Scientist: The binder covers a surface made of helices and loops, where a small nonpolar patch lies among charged side chains. The target is a VapC family toxin from a type II toxin-antitoxin system of a Euryarchaeota archaeon, and the binder is a nanobody.

Target: MPADPATRGLGGEPLEICIGEESQGKPRSRTRGRGLIEVLDTRFFIEHFFSSDPPVREATRNRIQELRRRKEGVVPLIVIAEFTDQACRFAGRREAEAKAEAIVESGLQIRPLDPTMAVAAGCLRCTNRHVPLADCIIATVADSLGGRVVSDDSHFKQLRGIRVSWL

Starting nanobody: EVQLVESGGGQVETGGSLRLSCQASGSSFDDSLLAWFRQRPGKEREFVATITGVDGGATYGSSVKGRFTISRDNAKSTVYLQMNSLKPEDTAVYYCYAYRRRKKSWGQGTQVTVSS

The predicted pose of the binder on its target:
Amino acid sequence: MPADPATRGLGGEPLEICIGEESQGKPRSRTRGRGLIEVLDTRFFIEHFFSSDPPVREATRNRIQELRRRKEGVVPLIVIAEFTDQACRFAGRREAEAKAEAIVESGLQIRPLDPTMAVAAGCLRCTNRHVPLADCIIATVADSLGGRVVSDDSHFKQLRGIRVSWL
Amino acid sequence: EVQLVESGGGQVETGGSLRLSCQASGSSFDDSLLAWFRQRPGKEREFVATITGVDGGATYGSSVKGRFTISRDNAKSTVYLQMNSLKPEDTAVYYCYAYRRRKKSWGQGTQVTVSS
């Protein structure tokens, strides 16, 4: 087996941590039967700011208000990056920056990716090769919080054990 | 693709009530954001009410709040609009609307006429 110690953990094979950290029955949620933490993906904010349909804008506005009130809304930091990229293409840089700042100041919890979640997201992507890495990161944040992803993107339904809903 | 068919329209006197139904066919009804719109004579189509798929939260346009109630029955793939205390200005064609996965579907509309 032609293995290079310097690249063994960085090759195309899953790391031992990905394989050795299989499900051990650890609870995914700390609170059951109540409102769950909701992790908002990029699609939510695109619809919130740019949809011309009143039902969509009302639904997103009310969801943000309720999540803020209950302190149950989470925005993964990568979502702000993806949103800014897409908003820039829709409406130009100035508008994108203004709306990204509105997300940052929304009162929702902004959640950065820490090293543990980064590795977990990589493992998730490794076993779900058709799901973009960004979606795997968002899903990992939701899983770590025992919550659900708020998205209309079908990629999340391909991830076993990930709860997803839309508006 | 979701196909939507409205029913329940008709003529009613001021102060009366009607219940509109919208039958959906196709996949993913349970996850769809559902709504009613209306187009009054000589006016643009306007929002009436919406109901979310995941938790059933409802929101209403200001002119109908307190008088109209939107509801859904996922087992029957049907969305309803209960219209109470009807006024002549509620006369319109009422349209069912569904939204999911960046796709919108509209019904053909049902006429509601409120006589004085």

Colleague: The structures and the effect of each mutation come from computer prediction, not measurement. Numbering runs sequentially along each chain, without an antibody scheme. Each variant is compared with the parent, the best design so far.

Scientist: Take Y to F at position 97 and Y to Q at 99, in the binder's CDR3. Y97 hydrogen-bonds to target D53 and packs against it and P55. Y99 hydrogen-bonds to target E47 and touches V56. Is this an improvement?

Colleague: No, a predicted step backward, with no reliable binding pose. Losing hydroxyls that bond to acidic residues may hurt, but the two mutations can't be separated.

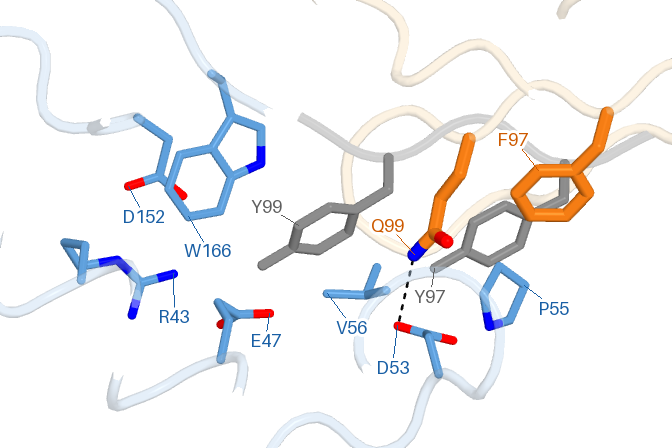
Y97F and Y99Q near target E47, D53 and P55, with old side chains gray, new ones orange and target residues blue. Dashes in these pictures mark polar contacts in a single prediction; the text follows the consensus of the predictions, so the two can differ.

Scientist: In CDR2, T52 rests against target L167. Does T to W at position 52 make the association less stable?

Colleague: Yes, it is predicted to be less stable, and its position becomes uncertain. Tryptophan may be too bulky here.

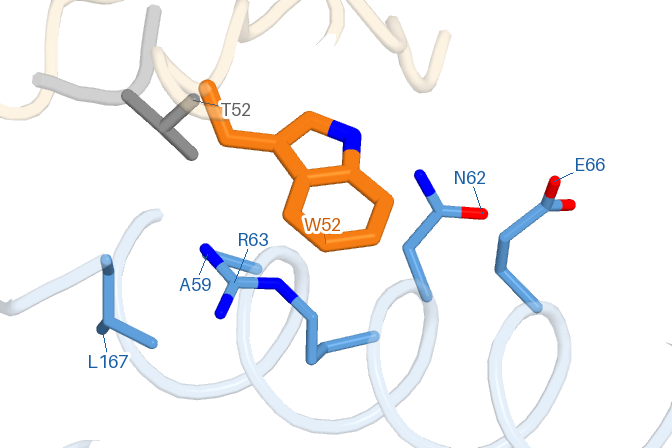
T52W with target A59, N62, R63 and L167.

Scientist: Consider L to Y at position 33 with V to F at 54. L33, in CDR1, contacts target P55, V56, A59 and L167, while V54, in CDR2, touches target S165. Gain, loss or no change?

Colleague: A predicted loss, without a dependable pose. Either ring could crowd the interface.

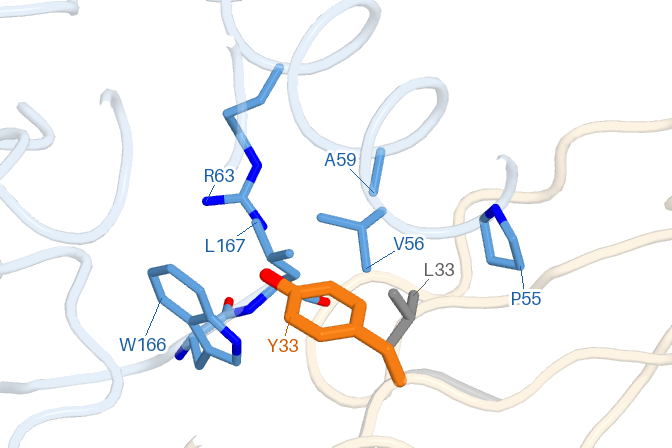
L33Y placed on the parent's pose, near target P55, V56, A59 and L167.

Scientist: Is the interaction likely to be reinforced by L to D at position 33, against that same nonpolar patch?

Colleague: No, likely undermined, and the model finds no convincing placement. Burying a charge among nonpolar side chains is usually costly.

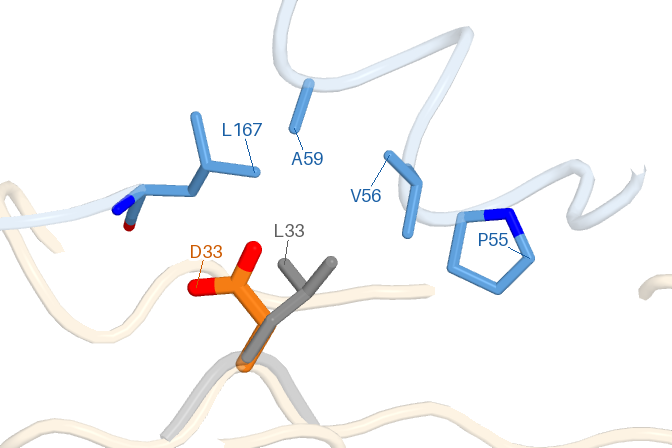
L33D placed on the parent's pose, near target P55, V56, A59 and L167.

Scientist: Y97 has its hydroxyl on target D53 and its ring by P55. Is binding lower or higher after Y to K at position 97?

Colleague: Higher, in the prediction. K97 forms a salt bridge with target D53, and that charge pairing probably explains the gain. Binder Y99 now hydrogen-bonds to D53 too, and binder V54 reaches target R63. Binder F47 loses target E58, and binder T52 loses L167. This variant becomes the parent.

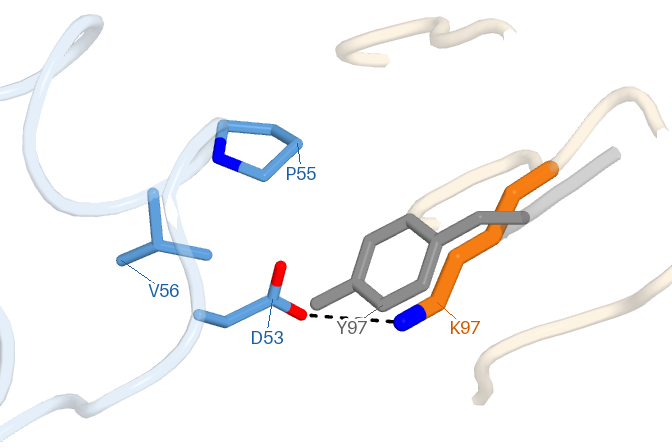
Y97K with target D53, P55 and V56.

Scientist: Now D to E at position 55 and Y to R at 99. Binder D55, in CDR2, grazes target E66. Y99 bonds to target D53 and lies against P55 and V56. Does the pair strengthen binding?

Colleague: No, predicted binding gets much weaker, with no trustworthy pose. This variant alone can't tell us which mutation is responsible.

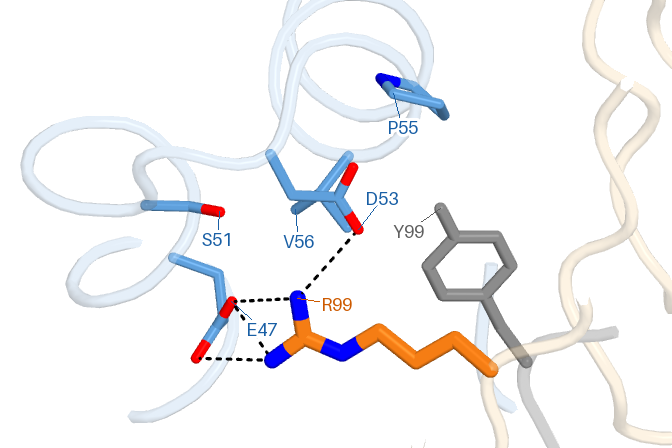
Y99R in the double variant, with target E47, D53, P55 and V56.

Scientist: Is Y to R at position 99 by itself, replacing those same tyrosine contacts, an improvement over the parent?

Colleague: No, a large predicted step backward, again with an uncertain pose. So the loss doesn't require D55E. In this parent, arginine apparently fails to make up for tyrosine's packing and hydrogen bond.

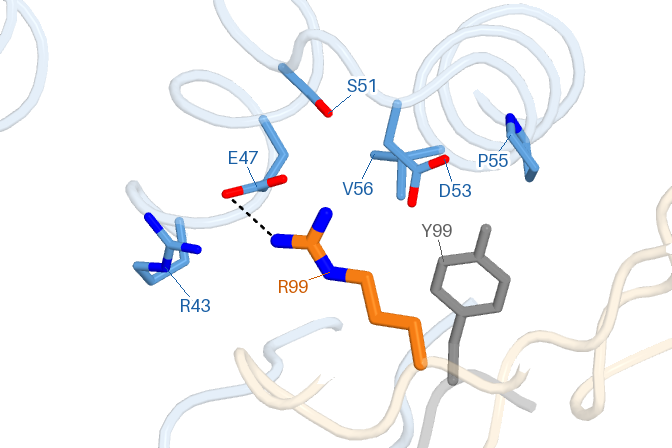
Y99R with target R43, E47, D53 and V56.

Scientist: K104, in CDR3, forms a salt bridge with target D53. Does K to Y at position 104 destabilize the association?

Colleague: Yes, the modelled association is far less stable and has no clear geometry. This parent may depend on that positive charge near D53.

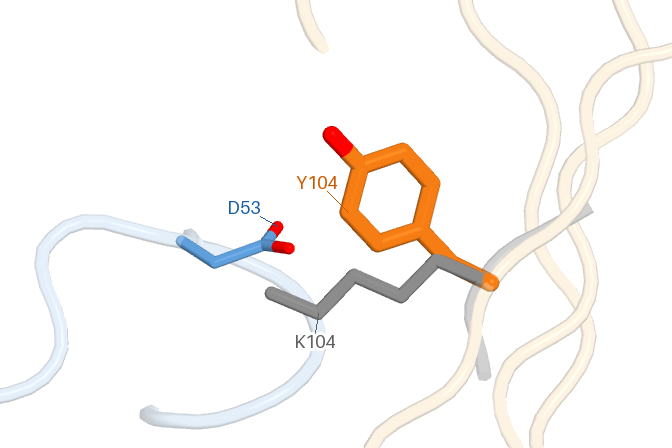
K104Y placed on the parent's pose, beside target D53.

Scientist: What about A to P at position 35 with T to I at 52? Binder A35 sits against target P55, and T52 now touches target A59. Gain, loss or no change?

Colleague: A large predicted loss, with no settled pose. Proline could disturb the binder's strand, or isoleucine could crowd the contact.

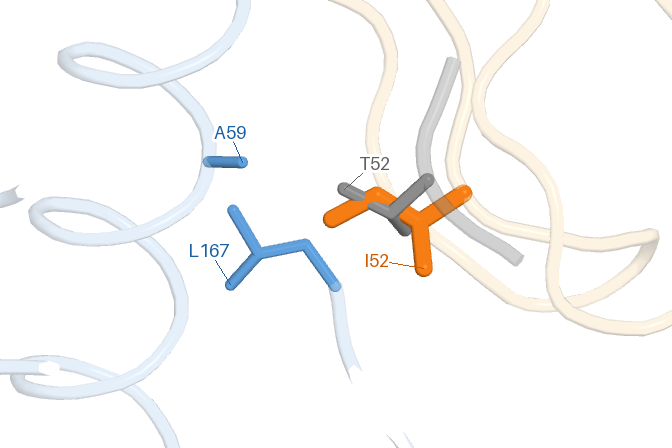
T52I placed on the parent's pose, near target A59 and L167.

Scientist: Binder G53, in CDR2, makes a backbone hydrogen bond with the backbone of target L167, and binder D55 brushes target E66. Are G to A at position 53 and D to E at 55 likely to reinforce the interaction?

Colleague: No, likely undermined, and badly. The model can't place the binder reliably, and the parent's contacts don't show which mutation matters.

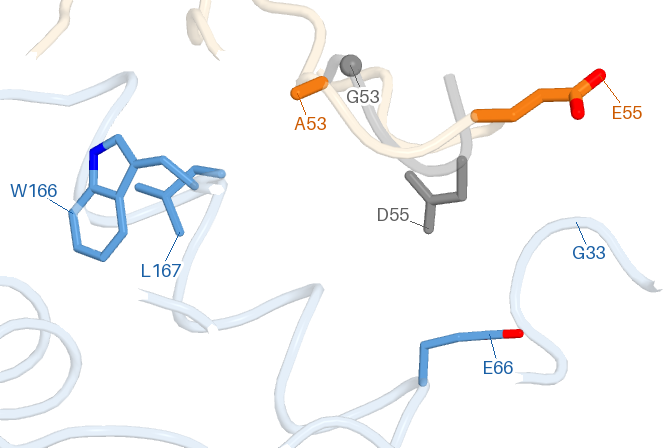
G53A and D55E with target E66, W166 and L167.

Scientist: R102, in CDR3, forms a salt bridge with target D152, but also lies against the like-charged target R43. Is binding lower or higher after R to L at position 102?

Colleague: Much lower in the prediction, with no dependable pose. The salt bridge is probably worth more than any relief from repulsion.

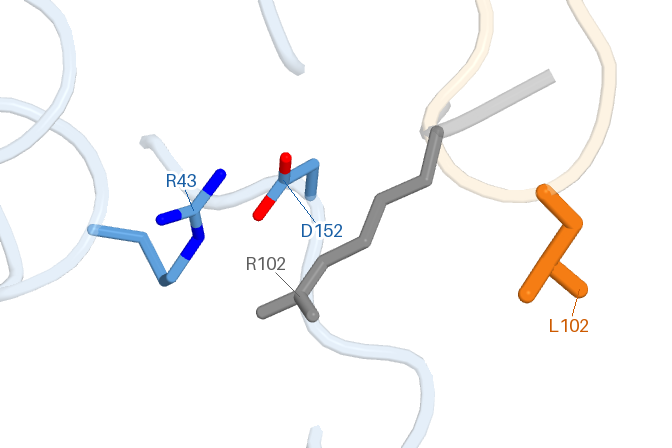
R102L placed on the parent's pose, near target R43 and D152.

Scientist: Take V to T at position 54 with T to I at 59, both in CDR2. V54 leans on target R63. T59 touches target E58 and hydrogen-bonds to N62. Do they strengthen binding?

Colleague: No, predicted binding is far weaker and the pose uncertain. Isoleucine can't keep that side-chain hydrogen bond, and threonine makes position 54 more polar. Either could contribute.

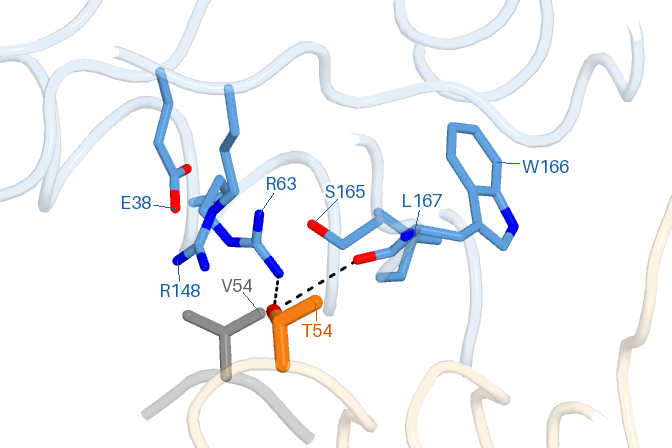
V54T with target R63, S165, W166 and L167.

Scientist: Is V to A at position 54, trimming the side chain against target R63, an improvement?

Colleague: No, a predicted step backward. A54 only skims target R63 and L167, which suggests that valine's extra carbons supply useful packing.

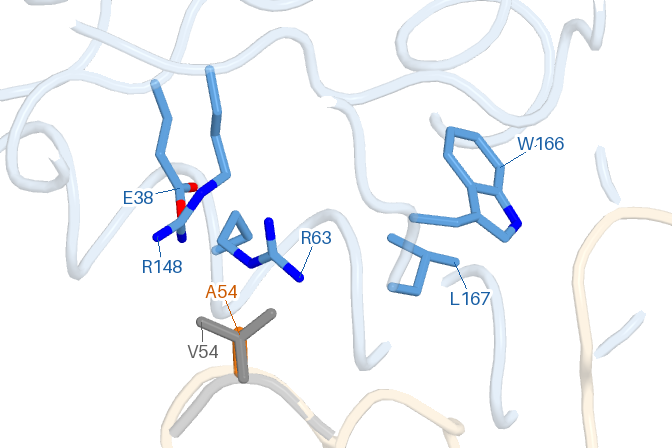
V54A with target R63, W166 and L167.

Scientist: D31, in CDR1, only lightly touches target V164 through L167. Does D to S at position 31 make the association less stable?

Colleague: Yes, much less stable in the model. S31 keeps just a faint contact with L167. Such light contacts don't explain so large an effect.

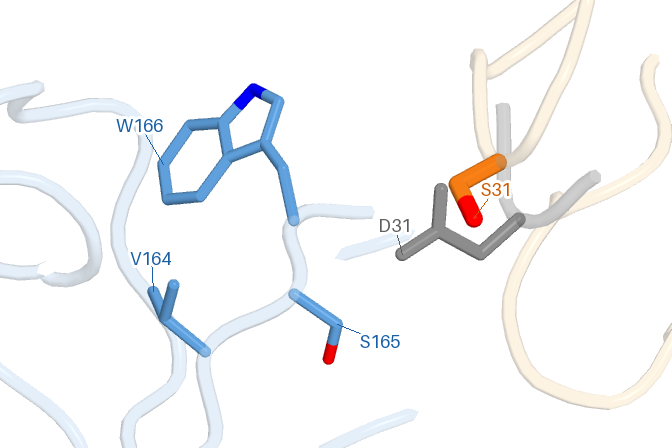
D31S with target V164, S165 and W166.

Scientist: Y99 still bonds to target D53 and covers P55 and V56. Gain, loss or no change from Y to S at position 99?

Colleague: A large predicted loss, with no reliable placement. Serine keeps a hydroxyl but probably lacks the reach for those contacts.

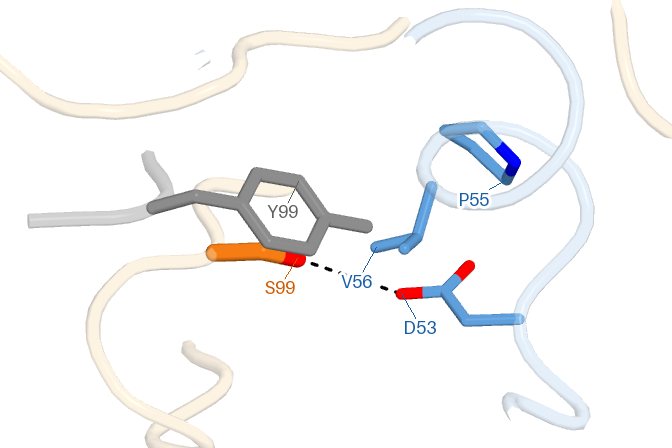
Y99S with target D53, P55 and V56.

Scientist: L33 still meets target P55, V56, A59 and L167. Is L to M at position 33 likely to reinforce the interaction?

Colleague: No, likely much undermined, and no convincing pose emerges. Methionine is also nonpolar, so leucine's branched shape may matter too.

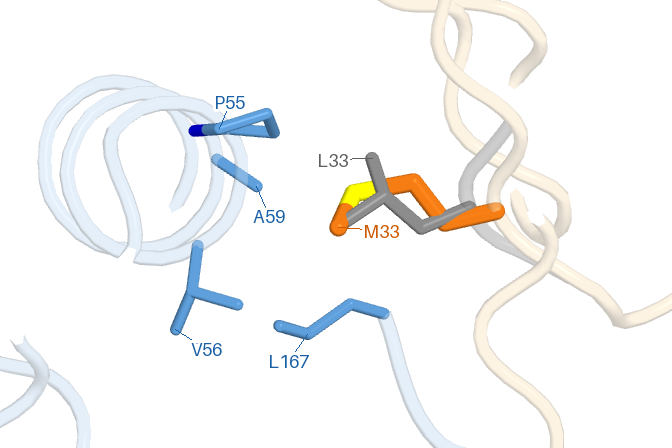
L33M placed on the parent's pose, near target P55, V56, A59 and L167.

Scientist: Combine G to A at position 53 with Y to R at 99. Binder G53 has its backbone bond to target L167, and Y99 contacts target D53, P55 and V56. Is binding lower or higher?

Colleague: Predicted binding is higher, so this becomes the parent. R99 forms salt bridges with target E47 and D53 and touches V56, despite the positive R43 nearby. Binder A53 keeps the backbone bond to L167, and binder V54 adds another. Binder F47 regains target E58, and T52 regains L167. Meanwhile, binder L33 loses target A59 and L167, and binder K104 loses its salt bridge.

Each mutation appeared in losing variants, so context matters. Alanine may steady CDR2 in a pose that suits R99, but there is no variant with G53A alone to check that.

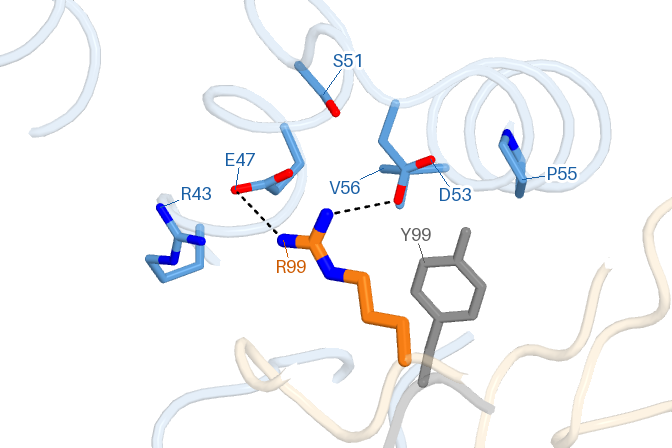
Y99R in the variant with G53A, near target R43, E47, D53 and V56.

Scientist: R100, in CDR3, has no lasting contact with the target in this parent. Does R to Y at position 100 strengthen binding?

Colleague: Yes, it strengthens predicted binding and is kept. Y100 has no lasting contact either, so contacts don't explain the gain. Less positive charge in a very basic loop might help.

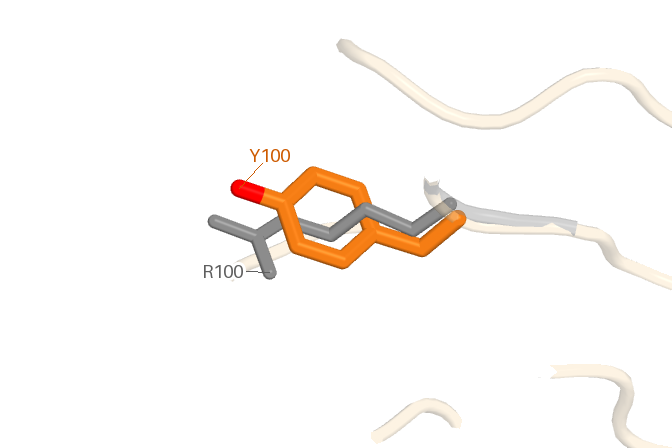
R100Y, with no target residue close enough to be drawn.

Scientist: Which design comes out best overall?

Colleague: That last variant, carrying G53A, Y97K, Y99R and R100Y. Its interface is confidently modelled, and it is predicted to bind far better than the starting nanobody.

Final nanobody: EVQLVESGGGQVETGGSLRLSCQASGSSFDDSLLAWFRQRPGKEREFVATITAVDGGATYGSSVKGRFTISRDNAKSTVYLQMNSLKPEDTAVYYCKARYRRKKSWGQGTQVTVSS

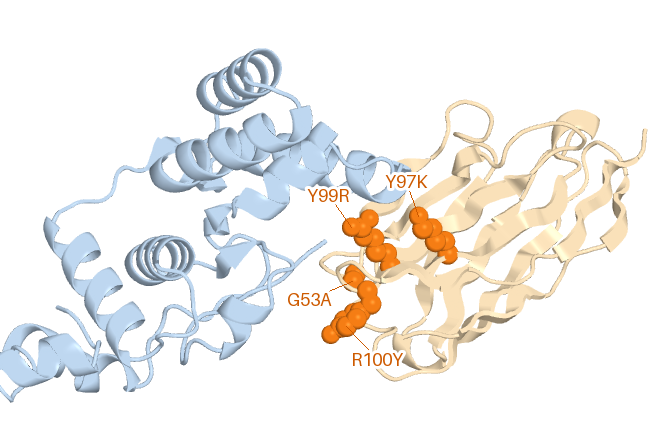
The final complex, with the target pale blue, the binder pale orange and side chains that differ from the start as orange spheres.

Scientist: What does this target want from a binder?

Colleague: The predictions favor a close, largely nonpolar fit around target P55, supplied by binder L33, A35, F37, F47 and T50. They favor long, positive side chains facing the target's acids: K97 at D53, R99 at E47 and D53, and R102 at D152. Arginine at 99 helps only in the variant that brings alanine at 53 with it.

In CDR2, they favor backbone bonds from binder positions 53 and 54 to target L167, valine at 54 against target R63, a small residue at 52, and T59 bonding to target N62. Away from direct contact, they prefer tyrosine to arginine at 100.

They argue against replacing binder L33, even with methionine, against tryptophan at 52, and against shrinking positions 54 or 99. Removing the charge from binder D31, R102 or K104 is also disfavored, at least in the parent where each was tried.